Q: What surface does this minibinder cover on its target, Fusarium cutinase?

The target sequence: MKPTQFLIALAAIAYAAPVAENTKVDVDDDFPLTELEAYFKHHLNGDDSKGEALHARQFGANTYNQLTDGTPCRPVTMIYARGTTQAGNVGDPAAVGPVFFNNLASRIGLSNLAVQGVSYAANVIGFLQGGDPAGSRTMADLINRAASQCPSTKIVISGYSQGAQLVHNAAGMLSASVTNRVTAAITFGDPKQREAFGTIPSSRTRVICRSGDNICDGGIIITPAHSQYQQDAPAAADWVAAHV

The starting binder: QDMEEVRRIFAKQFAKNQEEFKEILREHGYDFDDDDDDLDEEELFEKFESMSDEEFEELPDIVFTHNLQ

Co-folded model of the target and the binder:
């Protein structure tokens, strides 16, 4: 394998550059890809660790617990609640959560962002209740934990659909001192779009509701607009980056 | 967590969108005594109260997830 012919791809892989790389190159050219794959297996399976983490220049899983799993405190901590029926605690990688985190990581640096999902039932009954009550308390507990465990982190709270309901509910459970630690609150497809986020000043809040999203207007029937918030992830990331 | 309150919320939504909800549920094998007349919110609530929690919970689940992709 000739390293000079593929340094750009190797460099992007070597430190998880924020550029979206072609992880699937549609090429039938055998030489460089085969040797490149062997090189990465050898160097990335130096083990122990997460070979996937070295391949990931992004958040590529549906479950993240970087506040609670021993990850050292990072400059920014995202506490995120997924929508009804979404997988893991943040949704699959194509869902608006991970698309948003990856857009944010590209702006502020992947190692500067810790992601903690809110593990909750995410079922339709919870949505009808205005956000799962236990999930809302779990989110508030995670916010409190971020504030105490990571005294210098910038706390961002976020959610999609029912997860947005959890953000509103959790924000209303915070003391004034913890509320002051929330740097930004941002929601997508928000059934509570007209409600405040506890006492977080409106200058630190953002609601993203697409035209035609019936959920944002208090309905329960999903329209196509409710599934299109990935398109708003770049602008959401710009807004958050300007606040952290 | 009051399942009576959840039934009232769903009945209210159902009454506002009755033709669409009935069509969705019919596609999934549910039959609301069909006639031309829509039920009002209280009639719908009483219908949902007559169901067990397990039977009732399927209805909003079907309606909410019908278009989910």
């Amino acid at each position: 394998m000739k390293p000079t012919q593929f340094l750009i791809a190797l460099a992007a892989i070597a430190y998880a550059a924020p550029v979206a790389e072609n992880t699937k190159v549609d090429v039938d050219d055998d030489f460089p890809l085969t040797e490149l794959e062997a090189y990465f297996k050898h160097h990335l399976n130096g083990d122990d660790s997460k070979g996937e983490a070295l391949h990931a220049r992004q958040f590529g899983a549906n479950t993240y617990n970087q506040l609670t799993d021993g990850t050292p405190c990072r400059p920014v901590t995202m506490i995120y609640a997924r929508g009804t029926t979404q997988a893991g605690n943040v949704g699959d990688p194509a869902a608006v959560g991970p698309v948003f985190f990856n857009n944010l990581a590209s702006r502020i640096g992947l190692s500067n962002l810790a992601v903690q999902g809110v593990s909750y039932a995410a079922n339709v009954i919870g949505f009808l209740q205005g956000g799962d009550p236990a999930g809302s308390r779990t989110m508030a507990d995670l916010i409190n934990r971020a504030a105490s465990q990571c005294p210098s982190t910038k706390i961002v709270i976020s959610g999609y659909s029912q997860g947005a309901q959890l953000v509103h509910n959790a924000a209303g459970m915070l003391s004034a001192s913890v509320t002051n630690r929330v740097t930004a609150a941002i929601t997508f497809g928000d059934p509570k779009q007209r409600e405040a986020f506890g006492t977080i000043p409106s200058s630190r809040t953002r609601v993203i509701c697409r035209s035609g999203d019936n959920i944002c207007d208090g309905g329960i029937i999903i329209t196509p607009a409710h599934s299109q918030y990935q398109q708003d992830a770049p602008a959401a990331a710009d807004w958050v980056a300007a606040h952290v | 967590q009051d399942m009576e309150e959840v039934r009232r919320i769903f009945a209210k939504q159902f009454a506002k969108n009755q033709e669409e909800f009935k069509e969705i549920l019919r596609e999934h094998g549910y039959d609301f005594d069909d006639d031309d007349d829509d039920l009002d919110e209280e009639e719908l609530f009483e219908k949902f109260e007559s169901m067990s929690d397990e039977e009732f919970e399927e209805l909003p689940d079907i309606v909410f997830t019908h278009n989910l992709q």

A: It covers a largely hydrophobic patch: a helical stretch bearing Val124, Ile125, Phe127, Leu128 and Gln129, a loop from Gly218 to Ile222, and nearby Thr84. Residues numbered 84 and above are the target's; lower numbers here, including every replacement, are the binder's. All structures and effects on binding are computed judgments of a modelled interface, not measurements.

Q: True or false: with the starting design as the reference, Gln13Gly favors binding.

A: False; predicted binding is far weaker. Gln13, in helix 1, hydrogen-bonds to the target's Gly218 backbone and rests against Ile220. Glycine only grazes Ile220, and the binder also loses Val6's contact with Ile125 and Asn67's hydrogen bond to Ile222.

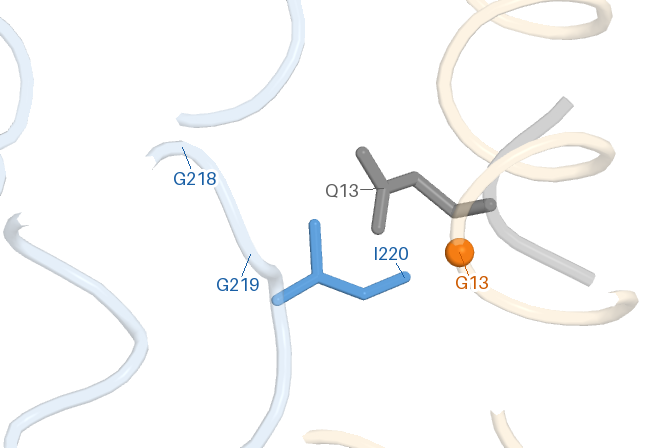
Gln13Gly beside target Gly218 and Ile220, with the old side chain gray, the new orange and target residues blue. Here and below, any dashes link polar atoms that lie close in one sampled model; the description keeps to bonds found in a majority of the models.

Q: Can you tell me whether Phe64Ile damages the interface?

A: No, predicted binding holds, and the reference stays. Phe64, in helix 4, lies against target Thr84, Val124, Phe127 and Ile222. Isoleucine trades Thr84 and Ile222 for Leu128 and Ile220, suggesting that hydrophobic bulk can serve without a ring.

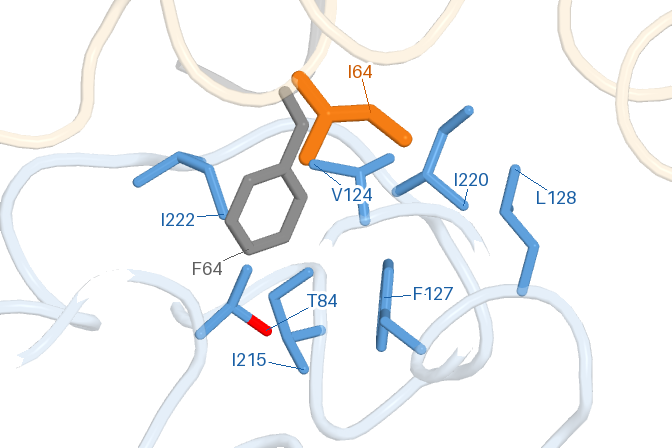
Phe64Ile among target Val124, Phe127, Leu128 and Ile220.

Q: Is Met3Val/Phe10Met/Phe21Leu a neutral change?

A: No, it is predicted to be very detrimental. In the reference, Met3 brushes target Ile125, Phe10 meets Ile220, and Phe21 in helix 2 covers Ile220 and Ile221. The mutant cannot be placed reliably; losing both rings may matter, but no replacement is isolated.

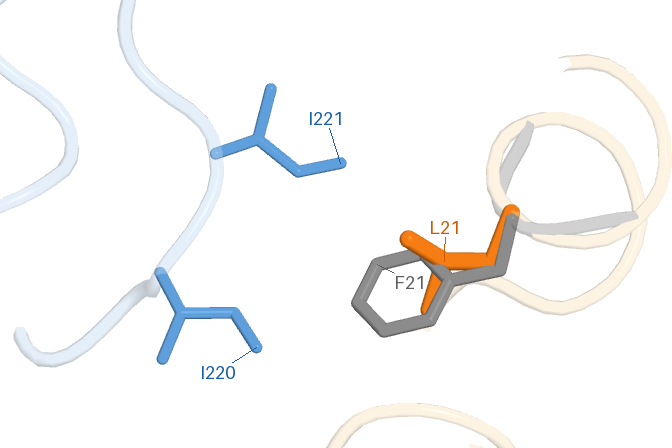
Phe21Leu overlaid on the reference pose, near target Ile220 and Ile221.

Q: Would Ile9Met/Phe64Val/Leu68Tyr bind weaker than the reference, or stronger?

A: Much weaker, by prediction. Ile9 normally touches target Leu128, while Leu68 skims Thr85 and Ile222. Valine may underfill Phe64's space, but the mutant's position is uncertain and all three changes could contribute.

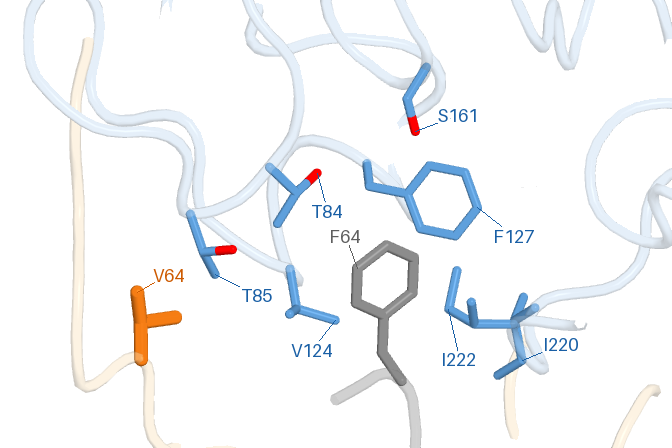
Phe64Val overlaid on the reference pose, among target Val124, Phe127 and Ile222.

Q: How does Asp2Arg/Glu20Lys/Leu68Lys affect affinity?

A: Computed affinity falls sharply. Glu20 lies against target Ile221 in the reference, while Asp2 and Leu68 are marginal contacts. Each replacement adds positive charge, but with no dependable pose, the cause stays open.

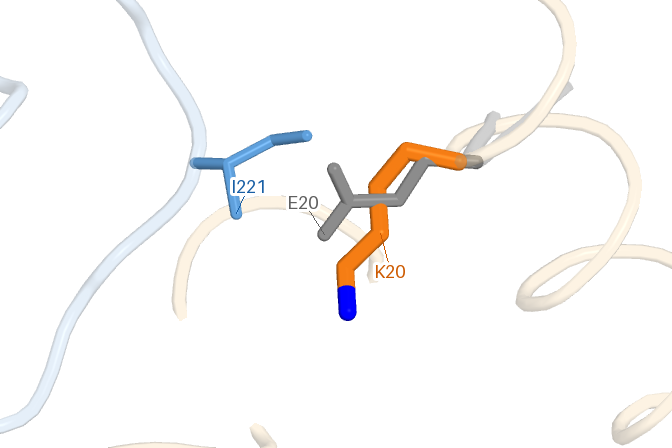
Glu20Lys overlaid on the reference pose, beside target Ile221.

Q: True or false: Asn67Phe favors binding.

A: False; it is expected to disfavor binding strongly. Asn67, in helix 4, hydrogen-bonds to the target's Ile222 backbone. A phenyl ring cannot supply that bond, which may be why the mutant finds no convincing position.

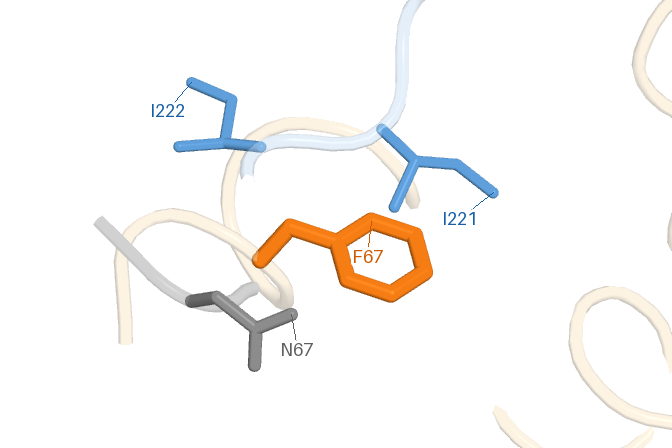
Asn67Phe beside target Ile221 and Ile222.

Q: Does Gln13Val damage the interface?

A: Yes, modelled binding suffers badly, and the placement becomes unreliable. Valine lacks the amide that reaches target Gly218, and its branched side chain may also suit this helical site poorly.

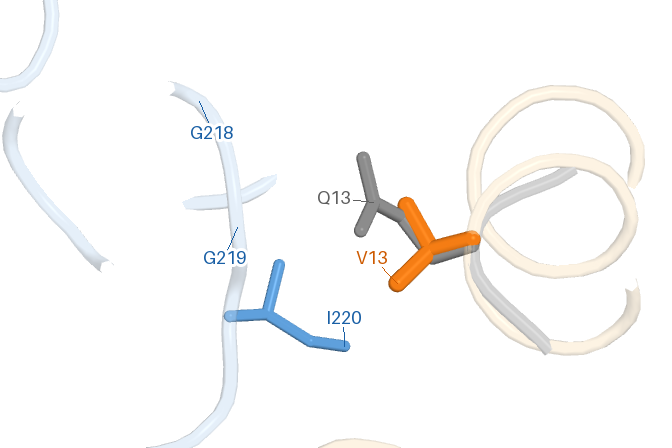
Gln13Val overlaid on the reference pose, near target Gly218, Gly219 and Ile220.

Q: Is Ile9Met/Phe64Ile/Leu68Lys neutral for binding?

A: No, it is predicted to be detrimental. Met9 loosens the contact with target Leu128, Ile64 sits as it does alone, and Lys68 gains hydrogen bonds to Thr85 and the Thr84 backbone. Since Phe64Ile alone is tolerated, suspicion falls on the other replacements or the combination, despite those new bonds.

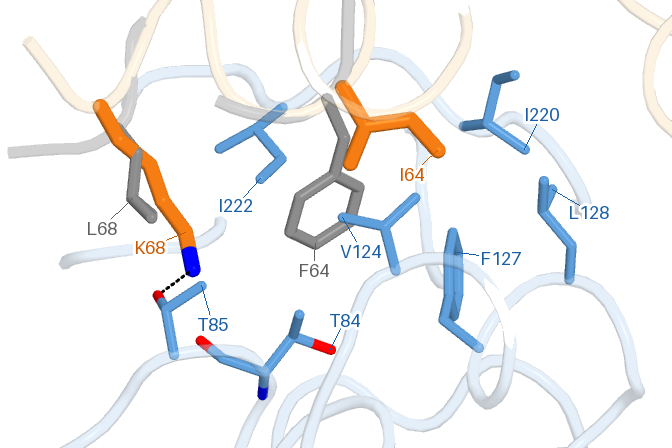
Phe64Ile/Leu68Lys near target Thr84, Thr85, Val124 and Phe127.

Q: Would Ile9Thr bind weaker or stronger?

A: Stronger, by prediction, so it becomes the reference. Isoleucine in helix 1 leans on target Leu128, whereas the smaller, polar threonine hardly reaches it. These contacts do not explain the gain.

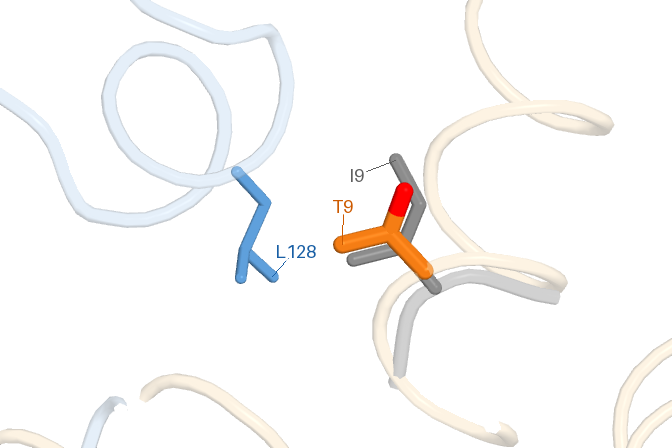
Ile9Thr beside target Leu128.

Q: Evaluate the effect of Phe10Met/Phe21Gln/Phe64Tyr on affinity.

A: Predicted affinity drops steeply. Tyr64 keeps phenylalanine's partners, but Met10 and Gln21 only skim the target isoleucines that the original rings cover. Lost hydrophobic packing on Ile220 and Ile221 is a plausible cause, though tyrosine's hydroxyl could contribute.

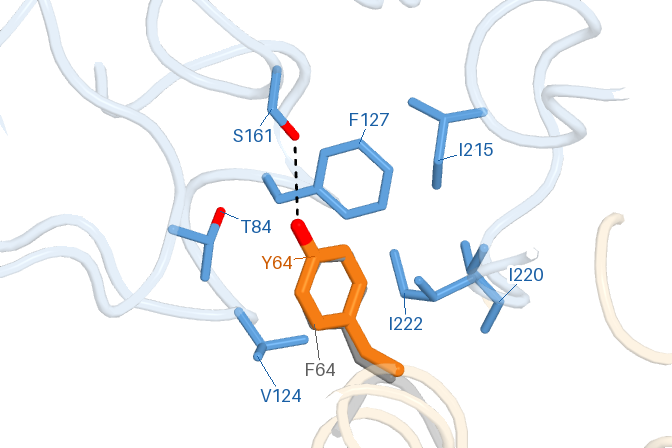
Phe64Tyr among target Thr84, Val124, Phe127 and Ile222.

Q: True or false: Glu20Met/Phe64Ser/Leu68Phe favors binding.

A: False; computed binding is far poorer, with no trustworthy pose. In the current reference, Glu20 meets target Ile221 and Leu68 meets Ile222. Small, polar serine probably leaves Phe64's hydrophobic site unfilled, although its effect cannot be separated from the others.

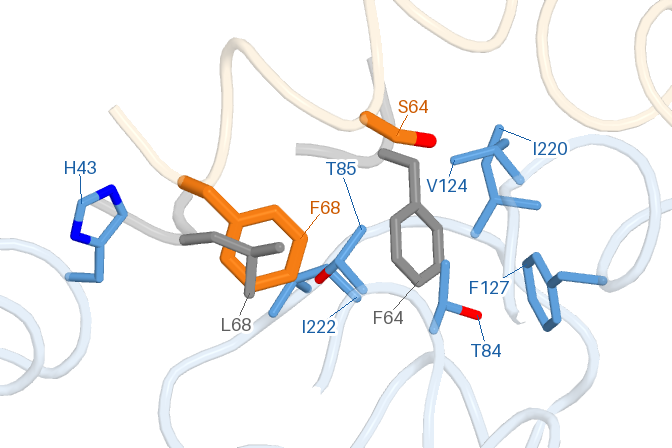
Phe64Ser/Leu68Phe near target Thr84, Phe127 and Ile222.

Q: Can you tell me whether Glu57Met harms the interface?

A: Yes, binding is expected to suffer. Both side chains, in helix 4, contact target Ile125, but the mutant loses Val6's contact with that residue. Methionine may disturb the neighboring fit despite being more hydrophobic.

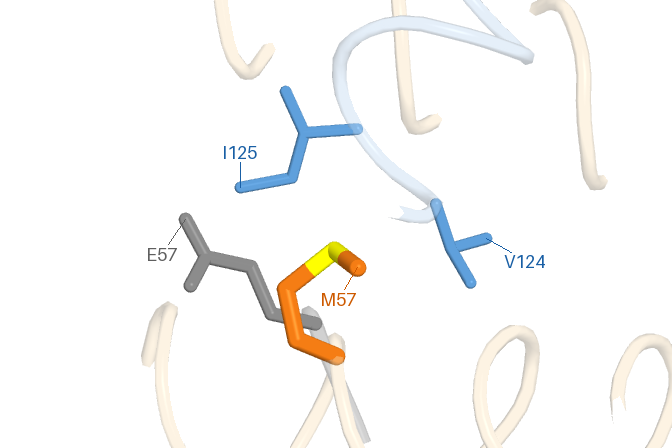
Glu57Met beside target Val124 and Ile125.

Q: Is Asp2Thr/Glu20Val/Asn67Tyr neutral?

A: No, the prediction is much worse. Thr2 and Val20 make no lasting target contact, and Tyr67 lies against Ile221 and Ile222 without asparagine's hydrogen bond. The binder's Gln1 gains a backbone hydrogen bond to Gln129, but Val6 leaves Ile125 and Gln13 leaves Gly219.

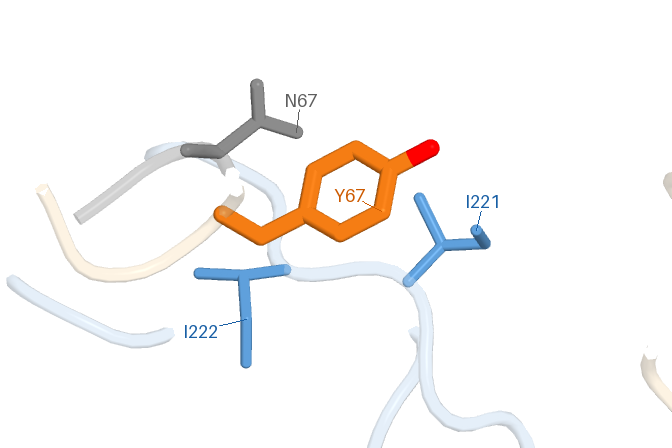
Asn67Tyr beside target Ile221 and Ile222.

Q: Would Phe21Met/Pro60Met/Phe64Leu bind weaker or stronger?

A: Far weaker, as modelled. It removes Phe21's ring from target Ile220 and Ile221, Pro60 from Leu128, and Phe64's ring from the site around Phe127. No reliable arrangement emerges to show which loss matters.

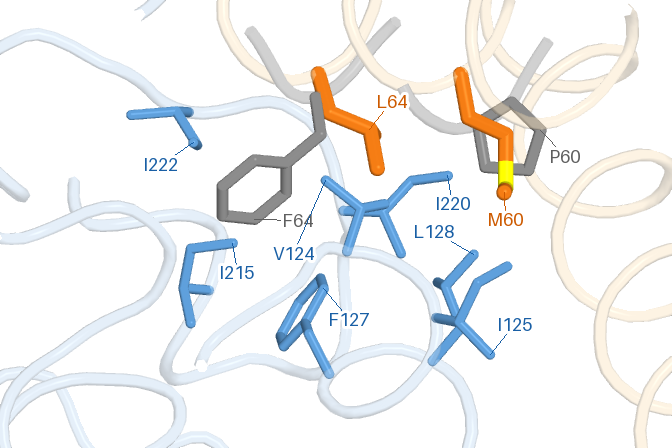
Pro60Met/Phe64Leu near target Val124, Phe127 and Leu128.

Q: What does Gln13Ser/Pro60Ala/Asp61Asn do to affinity?

A: Predicted affinity increases, and this mutant becomes the reference. Ser13 keeps target Ile220 but gives up Gly219 and the Gly218 hydrogen bond. In helix 4, Ala60 eases off Leu128 while Asn61 settles against Val124. The binder shifts, bringing Met3 onto Ile125 and Ile24 onto Ile221 as Phe21 leaves Ile220. The Gly218 bond is thus dispensable here, perhaps because new packing compensates, but no single replacement can take credit.

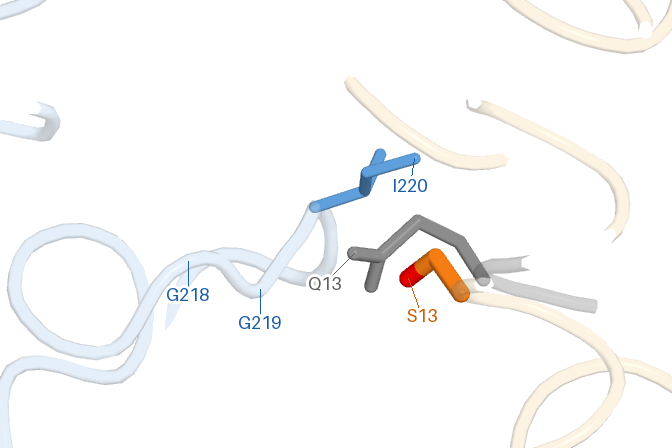
Gln13Ser beside target Gly218, Gly219 and Ile220.

Q: True or false: Asp2Asn favors binding.

A: False; predicted binding is about the same, and the reference keeps Asp2. This loop residue only brushes target Gln129, and asparagine has no stable partner. Although the pose shifts, the negative charge seems unimportant.

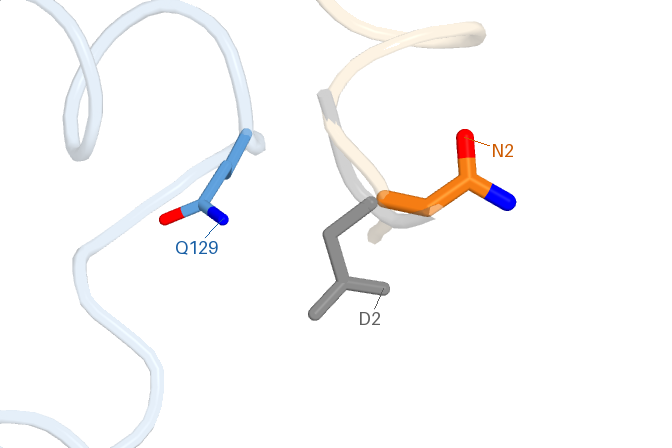
Asp2Asn near target Gln129.

Q: Does Asn67Tyr alone damage the interface?

A: Yes, computed binding suffers greatly, and no clear pose remains. Asn67 both touches target Ile222 and hydrogen-bonds to its backbone. As with phenylalanine, a bulky ring appears unable to replace that compact amide.

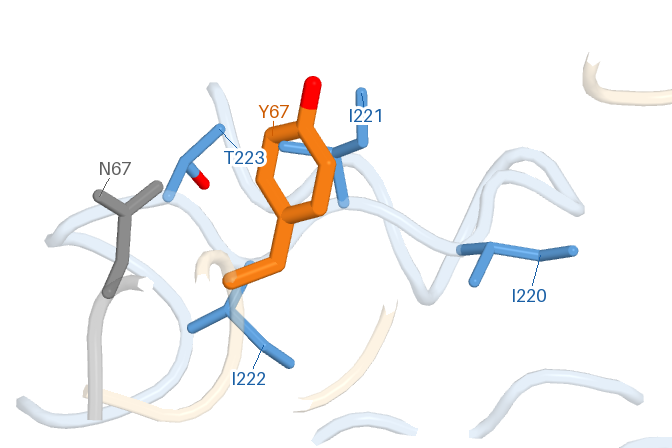
Asn67Tyr overlaid on the reference pose, near target Ile221 and Ile222.

Q: Is Val6Ala a neutral change?

A: No, it is predicted to be beneficial and is kept. Val6 contacts target Ile125, Leu128 and Gln129; alanine retains the first two. Asp2's backbone now hydrogen-bonds to Gln129, Glu5 rests against Gln129, and Thr9 hydrogen-bonds to the Leu128 backbone. The smaller side chain may let helix 1 sit closer.

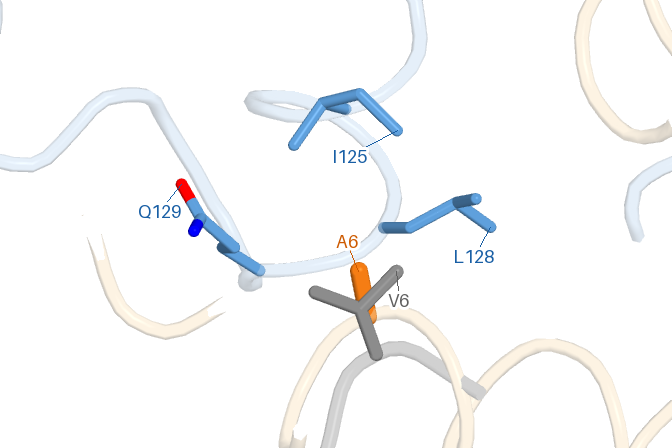
Val6Ala beside target Ile125, Leu128 and Gln129.

Q: Which design is best overall?

A: The one carrying Val6Ala/Ile9Thr/Gln13Ser/Pro60Ala/Asp61Asn, which is predicted to bind far better than the start, with a confidently modelled interface.

Its sequence: QDMEEARRTFAKSFAKNQEEFKEILREHGYDFDDDDDDLDEEELFEKFESMSDEEFEELANIVFTHNLQ

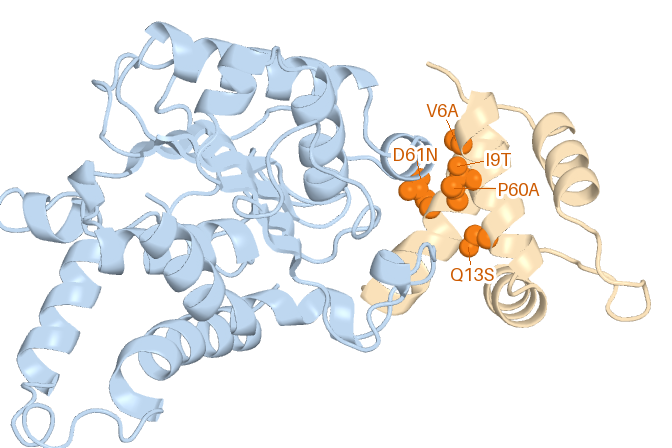
The final complex, with the target pale blue, the binder pale orange and side chains that differ from the start as orange spheres.

Q: What does this target want from a binder?

A: The predictions favor hydrophobic cover of the target's Ile220 and Ile221, supplied by binder Phe10, Phe21 and Ile24, and a substantial hydrophobic side chain at 64, phenylalanine or isoleucine, against Val124 and Phe127. They also favor asparagine at 67, bonding to the Ile222 backbone.

Facing target Ile125 to Gln129, smaller residues fare well: alanine at 6 and threonine at 9, which can bond to the target backbone. Ser13, Ala60 and Asn61 are supported as a set.

The predictions argue against aromatic rings at 67, glycine or valine at 13, and methionine at 57. Replacing Phe10 and Phe21, shrinking position 64 to valine or serine, and adding several positive charges also look risky, though that evidence comes only from combined replacements.